Designing a nanobody against a nitroreductase family protein

The target is a nitroreductase family protein, or possibly one domain of it, and the binder is a 113-residue nanobody.

Target sequence: MELLDVMLKRRSTRKFNQEPITKEELDKILASALLAPTSMNRKPCNFMVVERKETLEELSKAKDHGADLISGADKAIVVVADTFLADTWIEDSSIALTYMHLMAAELDIGSCWVQIHLRSRDGVDSEEIVREILKIDDYYRVVGILALGHSDNIPKPHSLEDIDKNKIHFLV

Starting nanobody: DVQLQASGGGSVQAGGSLRLSCVASQNLSRFPFMGWYRQVPGSQRERVALIHRDIIFYAGSVEGRFTISRDNAKNSIYLQMNNLKPEDSAVYYCRASDITAYWGQGTQVTVSS

Structure prediction before any mutation:
């Protein structure tokens, strides 16, 4: 499959079935995250794989809106960044999340990026809630969580005809 | 199942020295962060010294008086405390973390004037 076709196919999936993600599939998704470029090759990101239904349920309550889909996922990958190592941890984490989202699409696995940075639950920082659930040290920051699962209903692929070319400006 | 065993606390007069030791049950290369914290009753724990990979940080109140070091062969980290002051009196905790923080039990340091 060509990379552009994978990009068109990639959609956020919020409803998952009961089919488990295999070890081979998970290994490819994690490998894509570890291959993602980082500023000055500093590699500040670590990847916590969450498989326990109880923990997925706790994560689904980490922010006011947009996390409840996690409770139905087969797995979630939480990206945790060492900010002493890199001041570009937001960018580095976001690139890793994107690589995993694209690899999931290539494998016909549904995925959804759940934003954690700059979100809250009842006025409490969602990042602190996630760190508490997963016992993450406060030297680490969390940009987002990738929820993963197979789905019976895959959203319609994007079309190149629908892109907004007005966002492209040539400097002449 | 990471265990940290801290020792070396005690009582000393102001101007004196103590050396704290902390032995880890795991190879120190596992932990990007290793350090010493202290706590006075009724206050939050404060960071005293930190090793992040090969870079060392000190709290301003102890800089120049305290030295953190490690011995990978013994899975140990140390805090050499010189020119101790009464305000250094606290329970001292070693800490190591990979993504999760692990704490040793405290060792009491008491500095009398």

The site brings together two target loops, one bearing Phe84 and Leu85 and the other running from Lys135 to Tyr139. Strand residues Asn46, Met48, Val80, Asp82 and Tyr140 complete it, along with Leu134 from a helix. The starting nanobody meets this surface with its three binding loops (CDR1, CDR2 and CDR3) and its framework residues Tyr37 and Arg47. Numbering runs sequentially along each chain and follows no antibody scheme.

Every structure and binding outcome here comes from a computer prediction, with nothing measured in a lab. Each variant is built on the current lead, the best design so far, and compared with it.

1. What happens when the starting nanobody takes F33M and I99H? Prediction: the variant scores below the start. Binder Phe33 in CDR1 rests against target Asp82, Phe84, Tyr139 and Tyr140, while Ile99 in CDR3 sits among target Asn46, Met48, Val80, Ile136 and Tyr140. A polar histidine may be a poor match for that largely hydrophobic pocket, but the variant cannot be placed reliably, so its contacts are unknown.

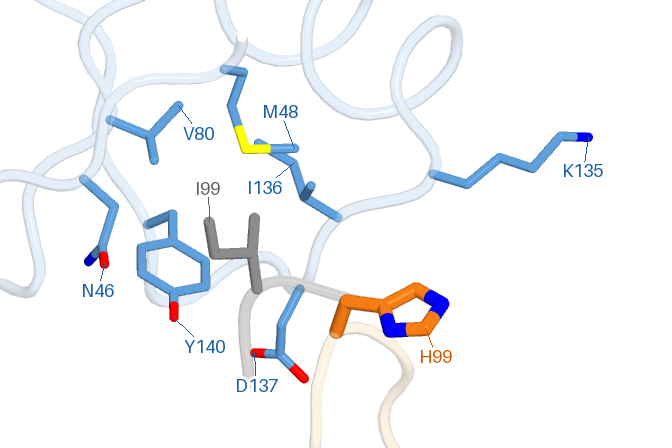
I99H, with the old side chain in gray, the new one in orange and target residues, including Met48, Val80, Ile136 and Tyr140, in blue. These views use one predicted model apiece and draw its polar contacts as dashes; the text follows the consensus of the predictions, so the two can differ.

2. How do L50F in CDR2 and S97G in CDR3 fare? Prediction: they score below the starting design. Binder Leu50 lies against target Phe84 and Tyr139, and binder Ser97 hydrogen-bonds to target Asp137. Glycine has no hydroxyl to offer, and phenylalanine may crowd the target's rings, though there is no dependable structure to confirm either idea.

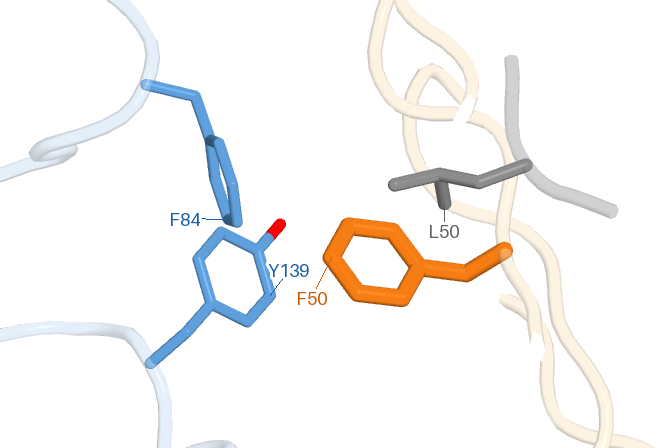
L50F beside target Phe84 and Tyr139.

3. What about D98N and I99V, neighbors in CDR3? Prediction: this variant scores far above the start and becomes the current lead. Binder Val99 keeps isoleucine's pocket contacts and its backbone pairing with target Asp137. It also takes over a backbone hydrogen bond to target Tyr140 from position 98, where asparagine now only grazes target Asn46 and Tyr140. The smaller valine may seat more easily, or shedding a negative charge may suit this acidic site. Both changes carry forward.

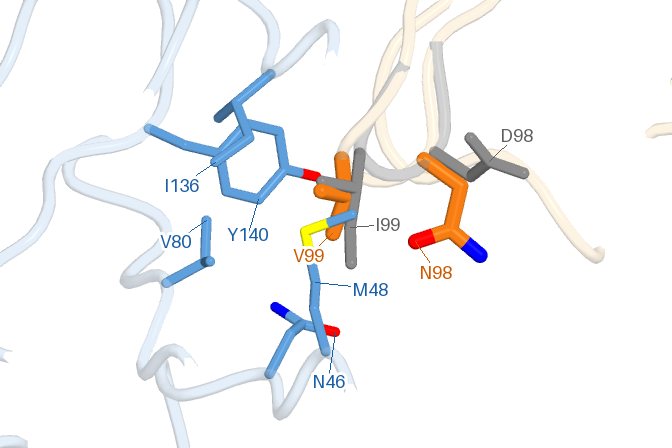
I99V and D98N with target Asn46, Met48, Val80, Ile136 and Tyr140.

4. Where do L50P and S97N leave the design? Prediction: far below the current lead, with no trustworthy placement on the target. Proline restricts the backbone and lacks leucine's reach toward target Phe84 and Tyr139. Asparagine can still form hydrogen bonds, but may be too long to meet target Asp137 as serine does.

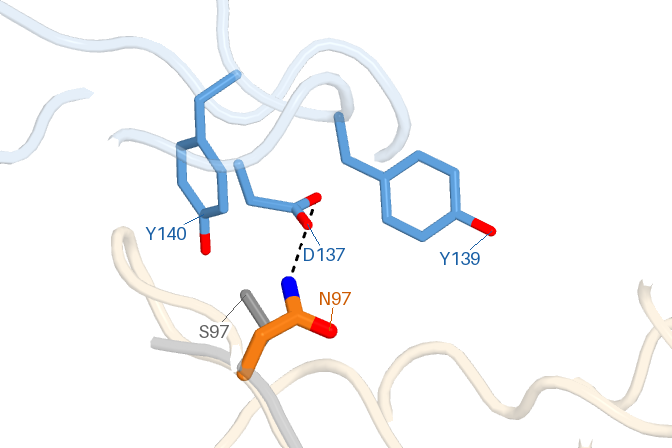
S97N near target Asp137, Tyr139 and Tyr140.

5. What do R95H and V99Y do to CDR3? Prediction: the pair scores far below the current lead. Binder Arg95 forms a salt bridge with target Asp137, which a shorter, mostly neutral histidine is unlikely to preserve. Tyrosine is also much bulkier than the valine in the pocket. Either could be responsible, and the modelled complex is too uncertain to tell.

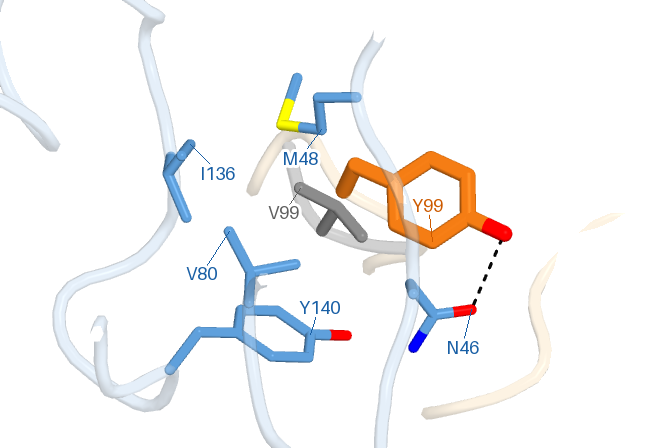
V99Y among target Asn46, Met48, Val80, Ile136 and Tyr140.

6. Suppose H52Y in CDR2 comes with V99I, restoring the original isoleucine? Prediction: the result scores far below the current lead. Binder Tyr52 keeps histidine's hydrogen bond to target Asp82 and its contact with Phe84, but both it and binder Arg53 lose touch with target Leu85. Binder Ile99 retains the backbone hydrogen bonds yet misses target Val80. These modest losses suggest a looser fit without clearly explaining so large a drop.

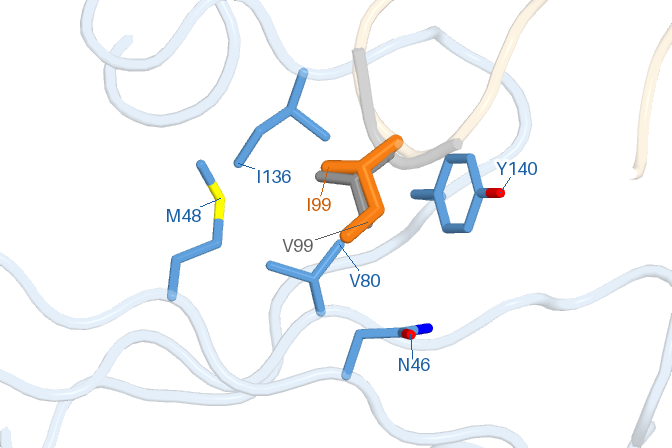
V99I with target Asn46, Met48, Val80, Ile136 and Tyr140.

7. How does the design respond to F33N and R53L? Prediction: it scores far below the current lead, and no clear binding arrangement emerges. A small, polar asparagine probably cannot replace the ring that binder Phe33 sets among the target's aromatic residues. In CDR2, leucine replaces the arginine that leans on target Leu85, and its share in the outcome is unknown.

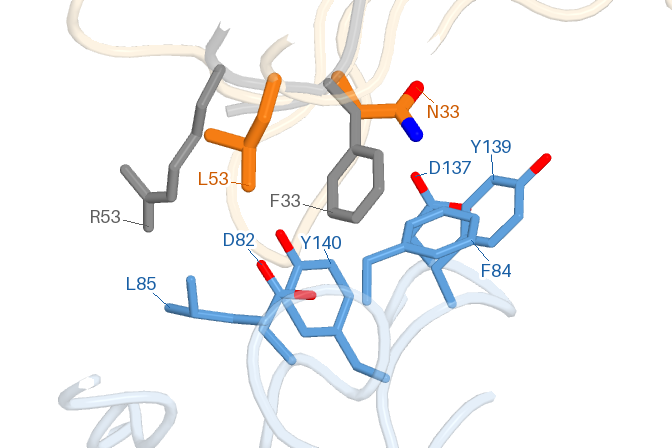
F33N and R53L with target Asp82, Phe84, Leu85, Tyr139 and Tyr140.

8. What comes of L28T in CDR1 and A101L in CDR3? Prediction: the variant scores above the current lead and replaces it. Binder Leu101 keeps alanine's contact with target Asp137 and adds a backbone-to-backbone hydrogen bond with target Lys135. Binder Arg95 also settles against target Tyr139. Position 28 makes no lasting contact before or after, so a better-seated CDR3 is a plausible explanation, although neither change is tested alone.

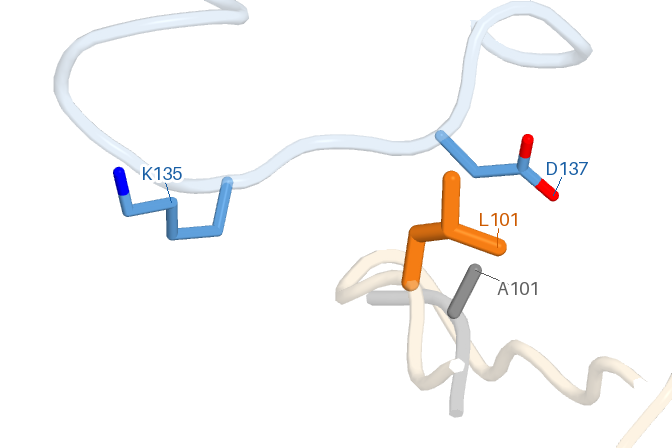
A101L next to target Lys135 and Asp137.

9. What is the effect of H52L with L101Y? Prediction: together they score below the current lead. Binder Tyr101 keeps the backbone bond and adds packing against target Lys135 and Ile136. Binder Leu52, however, cannot hydrogen-bond to target Asp82 and lies against Phe84 and Tyr139. Binder Arg53 and Ile55 gain contacts around target Phe84 as binder Leu50 leaves it, and the framework's hydrogen bonds from Tyr37 and Arg47 to target Tyr139 disappear. The new packing apparently does not repay the lost polar bonds.

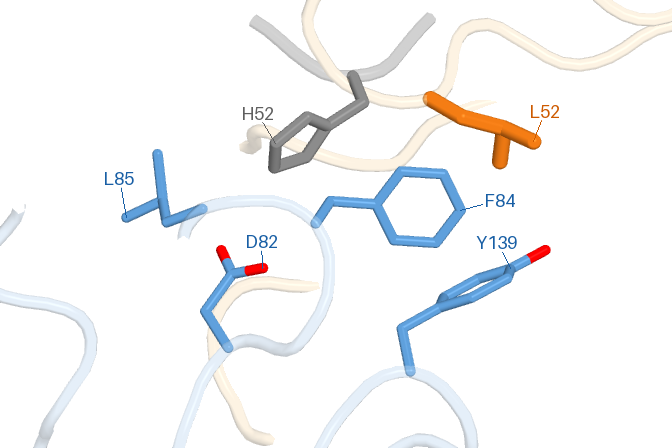
H52L with target Asp82, Phe84, Leu85 and Tyr139.

10. And H52Y paired with T100I in CDR3? Prediction: this scores about level with the current lead, which stays in place. Binder Thr100 only brushes target Met48, Leu134 and Lys135, whereas isoleucine rests firmly against Met48. Binder Tyr52 again keeps the bond to target Asp82, while it and Arg53 lose target Leu85. A gain in one loop may offset a loss in the other.

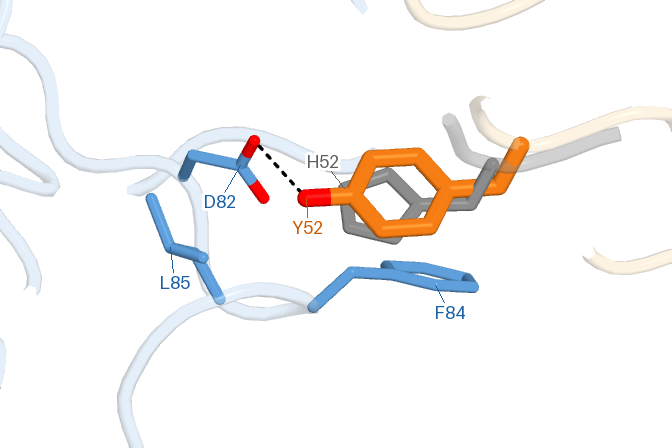
H52Y beside target Asp82, Phe84 and Leu85.

11. How do F57T in CDR2 and L101I compare? Prediction: they score below the current lead. Binder Phe57 touches target Phe84, and the smaller threonine has no consistent partner. Binder Ile101 still meets target Asp137 but loses the backbone bond to Lys135, perhaps because it branches closer to the backbone than leucine does. Binder Arg95 also slips away from target Tyr139.

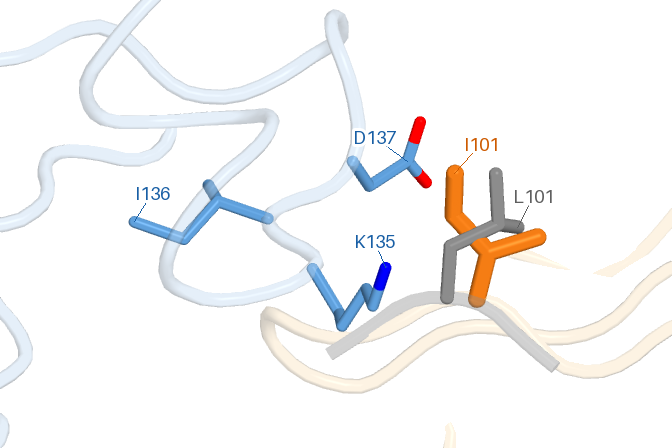
L101I alongside target Lys135, Ile136 and Asp137.

12. What if the changes are F33R and L50M? Prediction: the score falls far below the current lead's. Binder Arg33 gains a salt bridge to target Asp137 but gives up Asp82 and Phe84, and binder Met50 makes no sustained contact. Other CDR2 residues find new packing against target Phe84 and Tyr139, yet binder His52 loses its hydrogen bond to target Asp82, and the framework loses its bonds to Tyr139. The added salt bridge seems too little to cover this disruption.

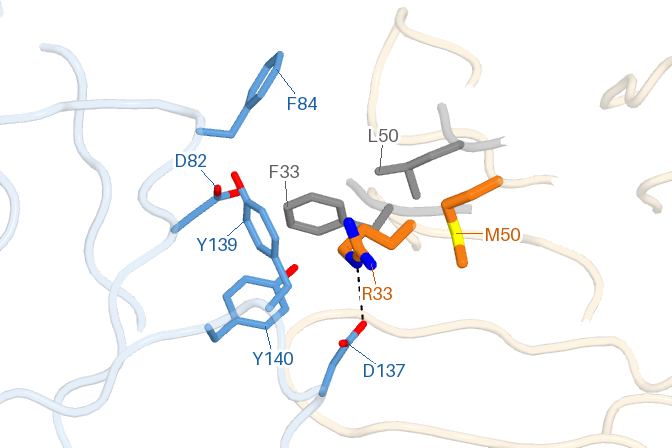
F33R and L50M with target Asp82, Phe84, Asp137, Tyr139 and Tyr140.

13. Where does F57Y with T100I land? Prediction: above the current lead, so both changes carry forward. Binder Tyr57 keeps an aromatic ring against target Phe84, and binder Ile100 again turns threonine's glancing touch into packing against target Met48. A hydrophobic side chain suits methionine, but T100I also appears in the level result of variant 10, so the credit belongs to the pair.

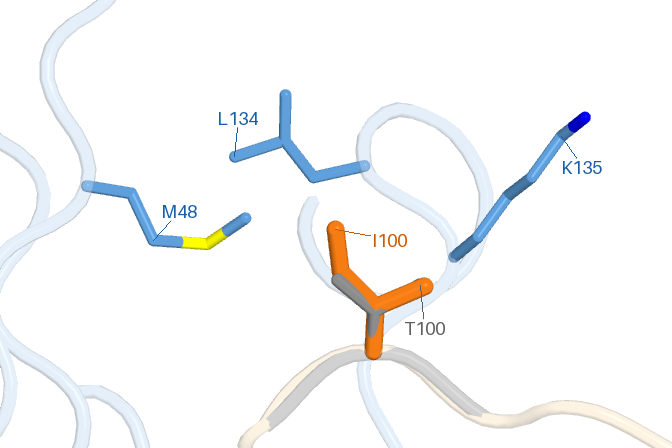
T100I near target Met48, Leu134 and Lys135.

14. What follows from F33V and I100F? Prediction: the variant scores far below the current lead, and its position on the target is unresolved. Valine is hydrophobic but probably too short to span target Phe84, Tyr139 and Tyr140 as binder Phe33 does. Phenylalanine may also be too bulky where isoleucine meets target Met48.

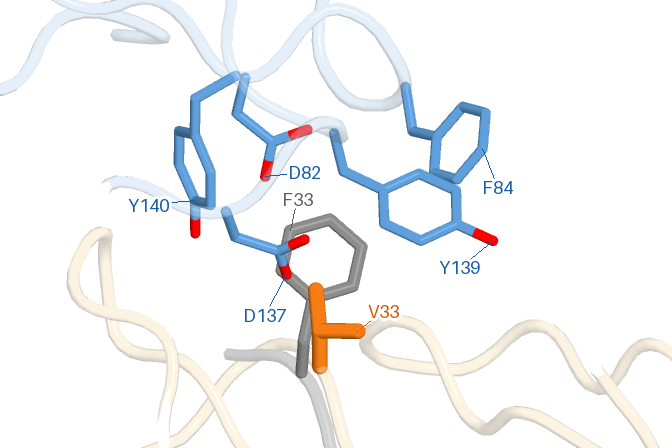
F33V among target Asp82, Phe84, Asp137, Tyr139 and Tyr140.

15. How about R95E together with V99F? Prediction: this pair scores far below the current lead. Glutamate puts a negative charge where binder Arg95 pairs with target Asp137, likely turning attraction into repulsion. Phenylalanine, like tyrosine earlier, may overfill valine's pocket. With no reliable model of the complex, both explanations rest on chemistry alone.

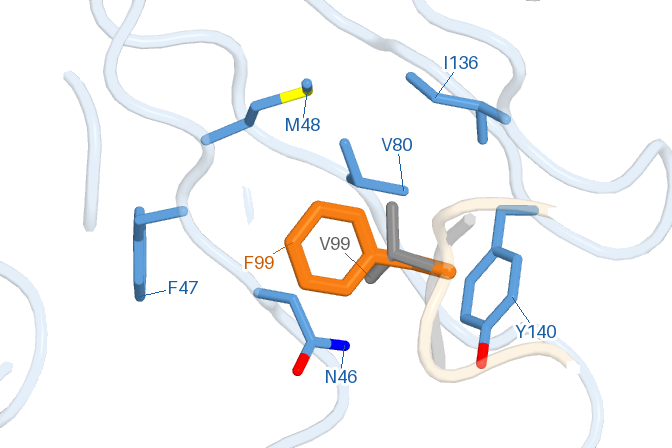
V99F with target Asn46, Phe47, Met48, Val80, Ile136 and Tyr140.

16. What do the adjacent changes I100E and L101F bring? Prediction: a score far below that of the current lead. Binder Glu100 still touches target Met48, but presumably pays a price for holding a charge against a nonpolar surface. Binder Phe101 spreads over target Lys135, Ile136 and Asp137 while losing the backbone bond to Lys135, and binder Arg95 no longer reaches target Tyr139.

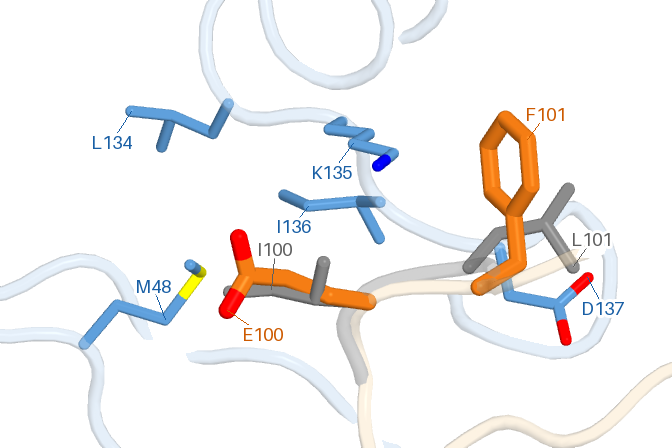
L101F and I100E with target Met48, Leu134, Lys135, Ile136 and Asp137.

17. How does the nanobody take L50S and L101E? Prediction: it scores far below the current lead and cannot be positioned with any certainty. Serine offers little of binder Leu50's hydrophobic surface to target Phe84 and Tyr139. Glutamate replaces a leucine that lies against target Asp137, where the like charges may repel.

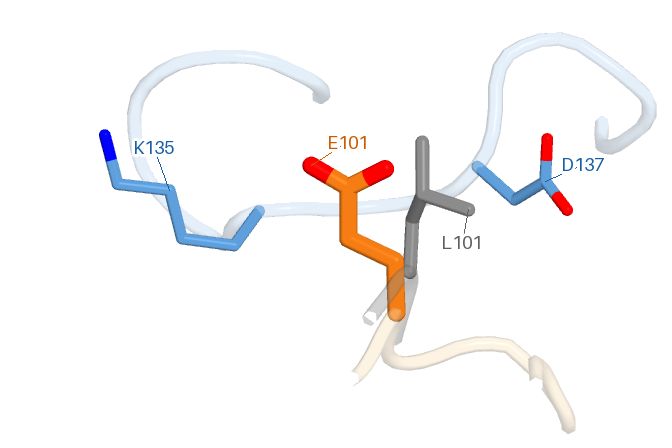
L101E beside target Lys135 and Asp137.

The best design overall is variant 13, which carries L28T, F57Y, D98N, I99V, T100I and A101L. It scores far above the starting nanobody, and its interface is predicted with confidence.

Final nanobody: DVQLQASGGGSVQAGGSLRLSCVASQNTSRFPFMGWYRQVPGSQRERVALIHRDIIYYAGSVEGRFTISRDNAKNSIYLQMNNLKPEDSAVYYCRASNVILYWGQGTQVTVSS

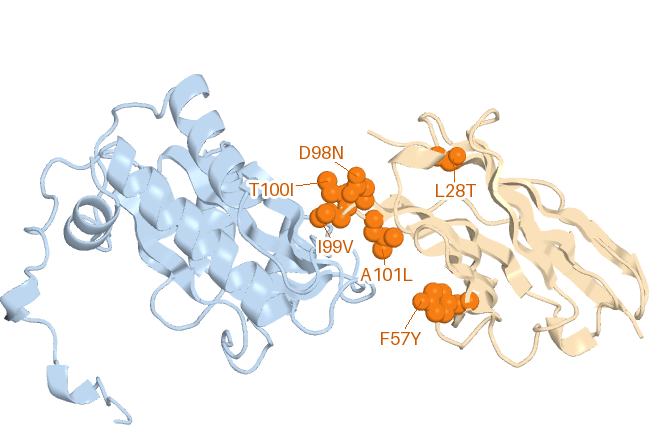
The whole final complex, with the target in pale blue, the binder in pale orange and the side chains that differ from the start as orange spheres.

So what does this target want? In CDR3, the predictions favor compact hydrophobic side chains on a backbone that pairs with target Lys135 and Asp137. That means binder Val99 in the pocket lined by target Met48, Val80, Ile136 and Tyr140, flanked by a neutral Asn98 and by Ile100 and Leu101. Binder Arg95 and Ser97 supply a positive charge and a small hydrogen-bond donor for target Asp137.

Around target Phe84 and Tyr139, the predictions favor phenylalanine at binder position 33, leucine at 50 and an aromatic ring at 57. They also favor keeping the hydrogen bonds from binder His52 to target Asp82 and from binder Tyr37 and Arg47 to target Tyr139.

Because the changes come in pairs, any rule about a single position is an inference. With that caution, the predictions point away from replacing binder Phe33, Leu50, Arg95 or Ser97, from rings at position 99, from negative charges at 95, 100 or 101, and from extra packing that comes at the expense of existing hydrogen bonds.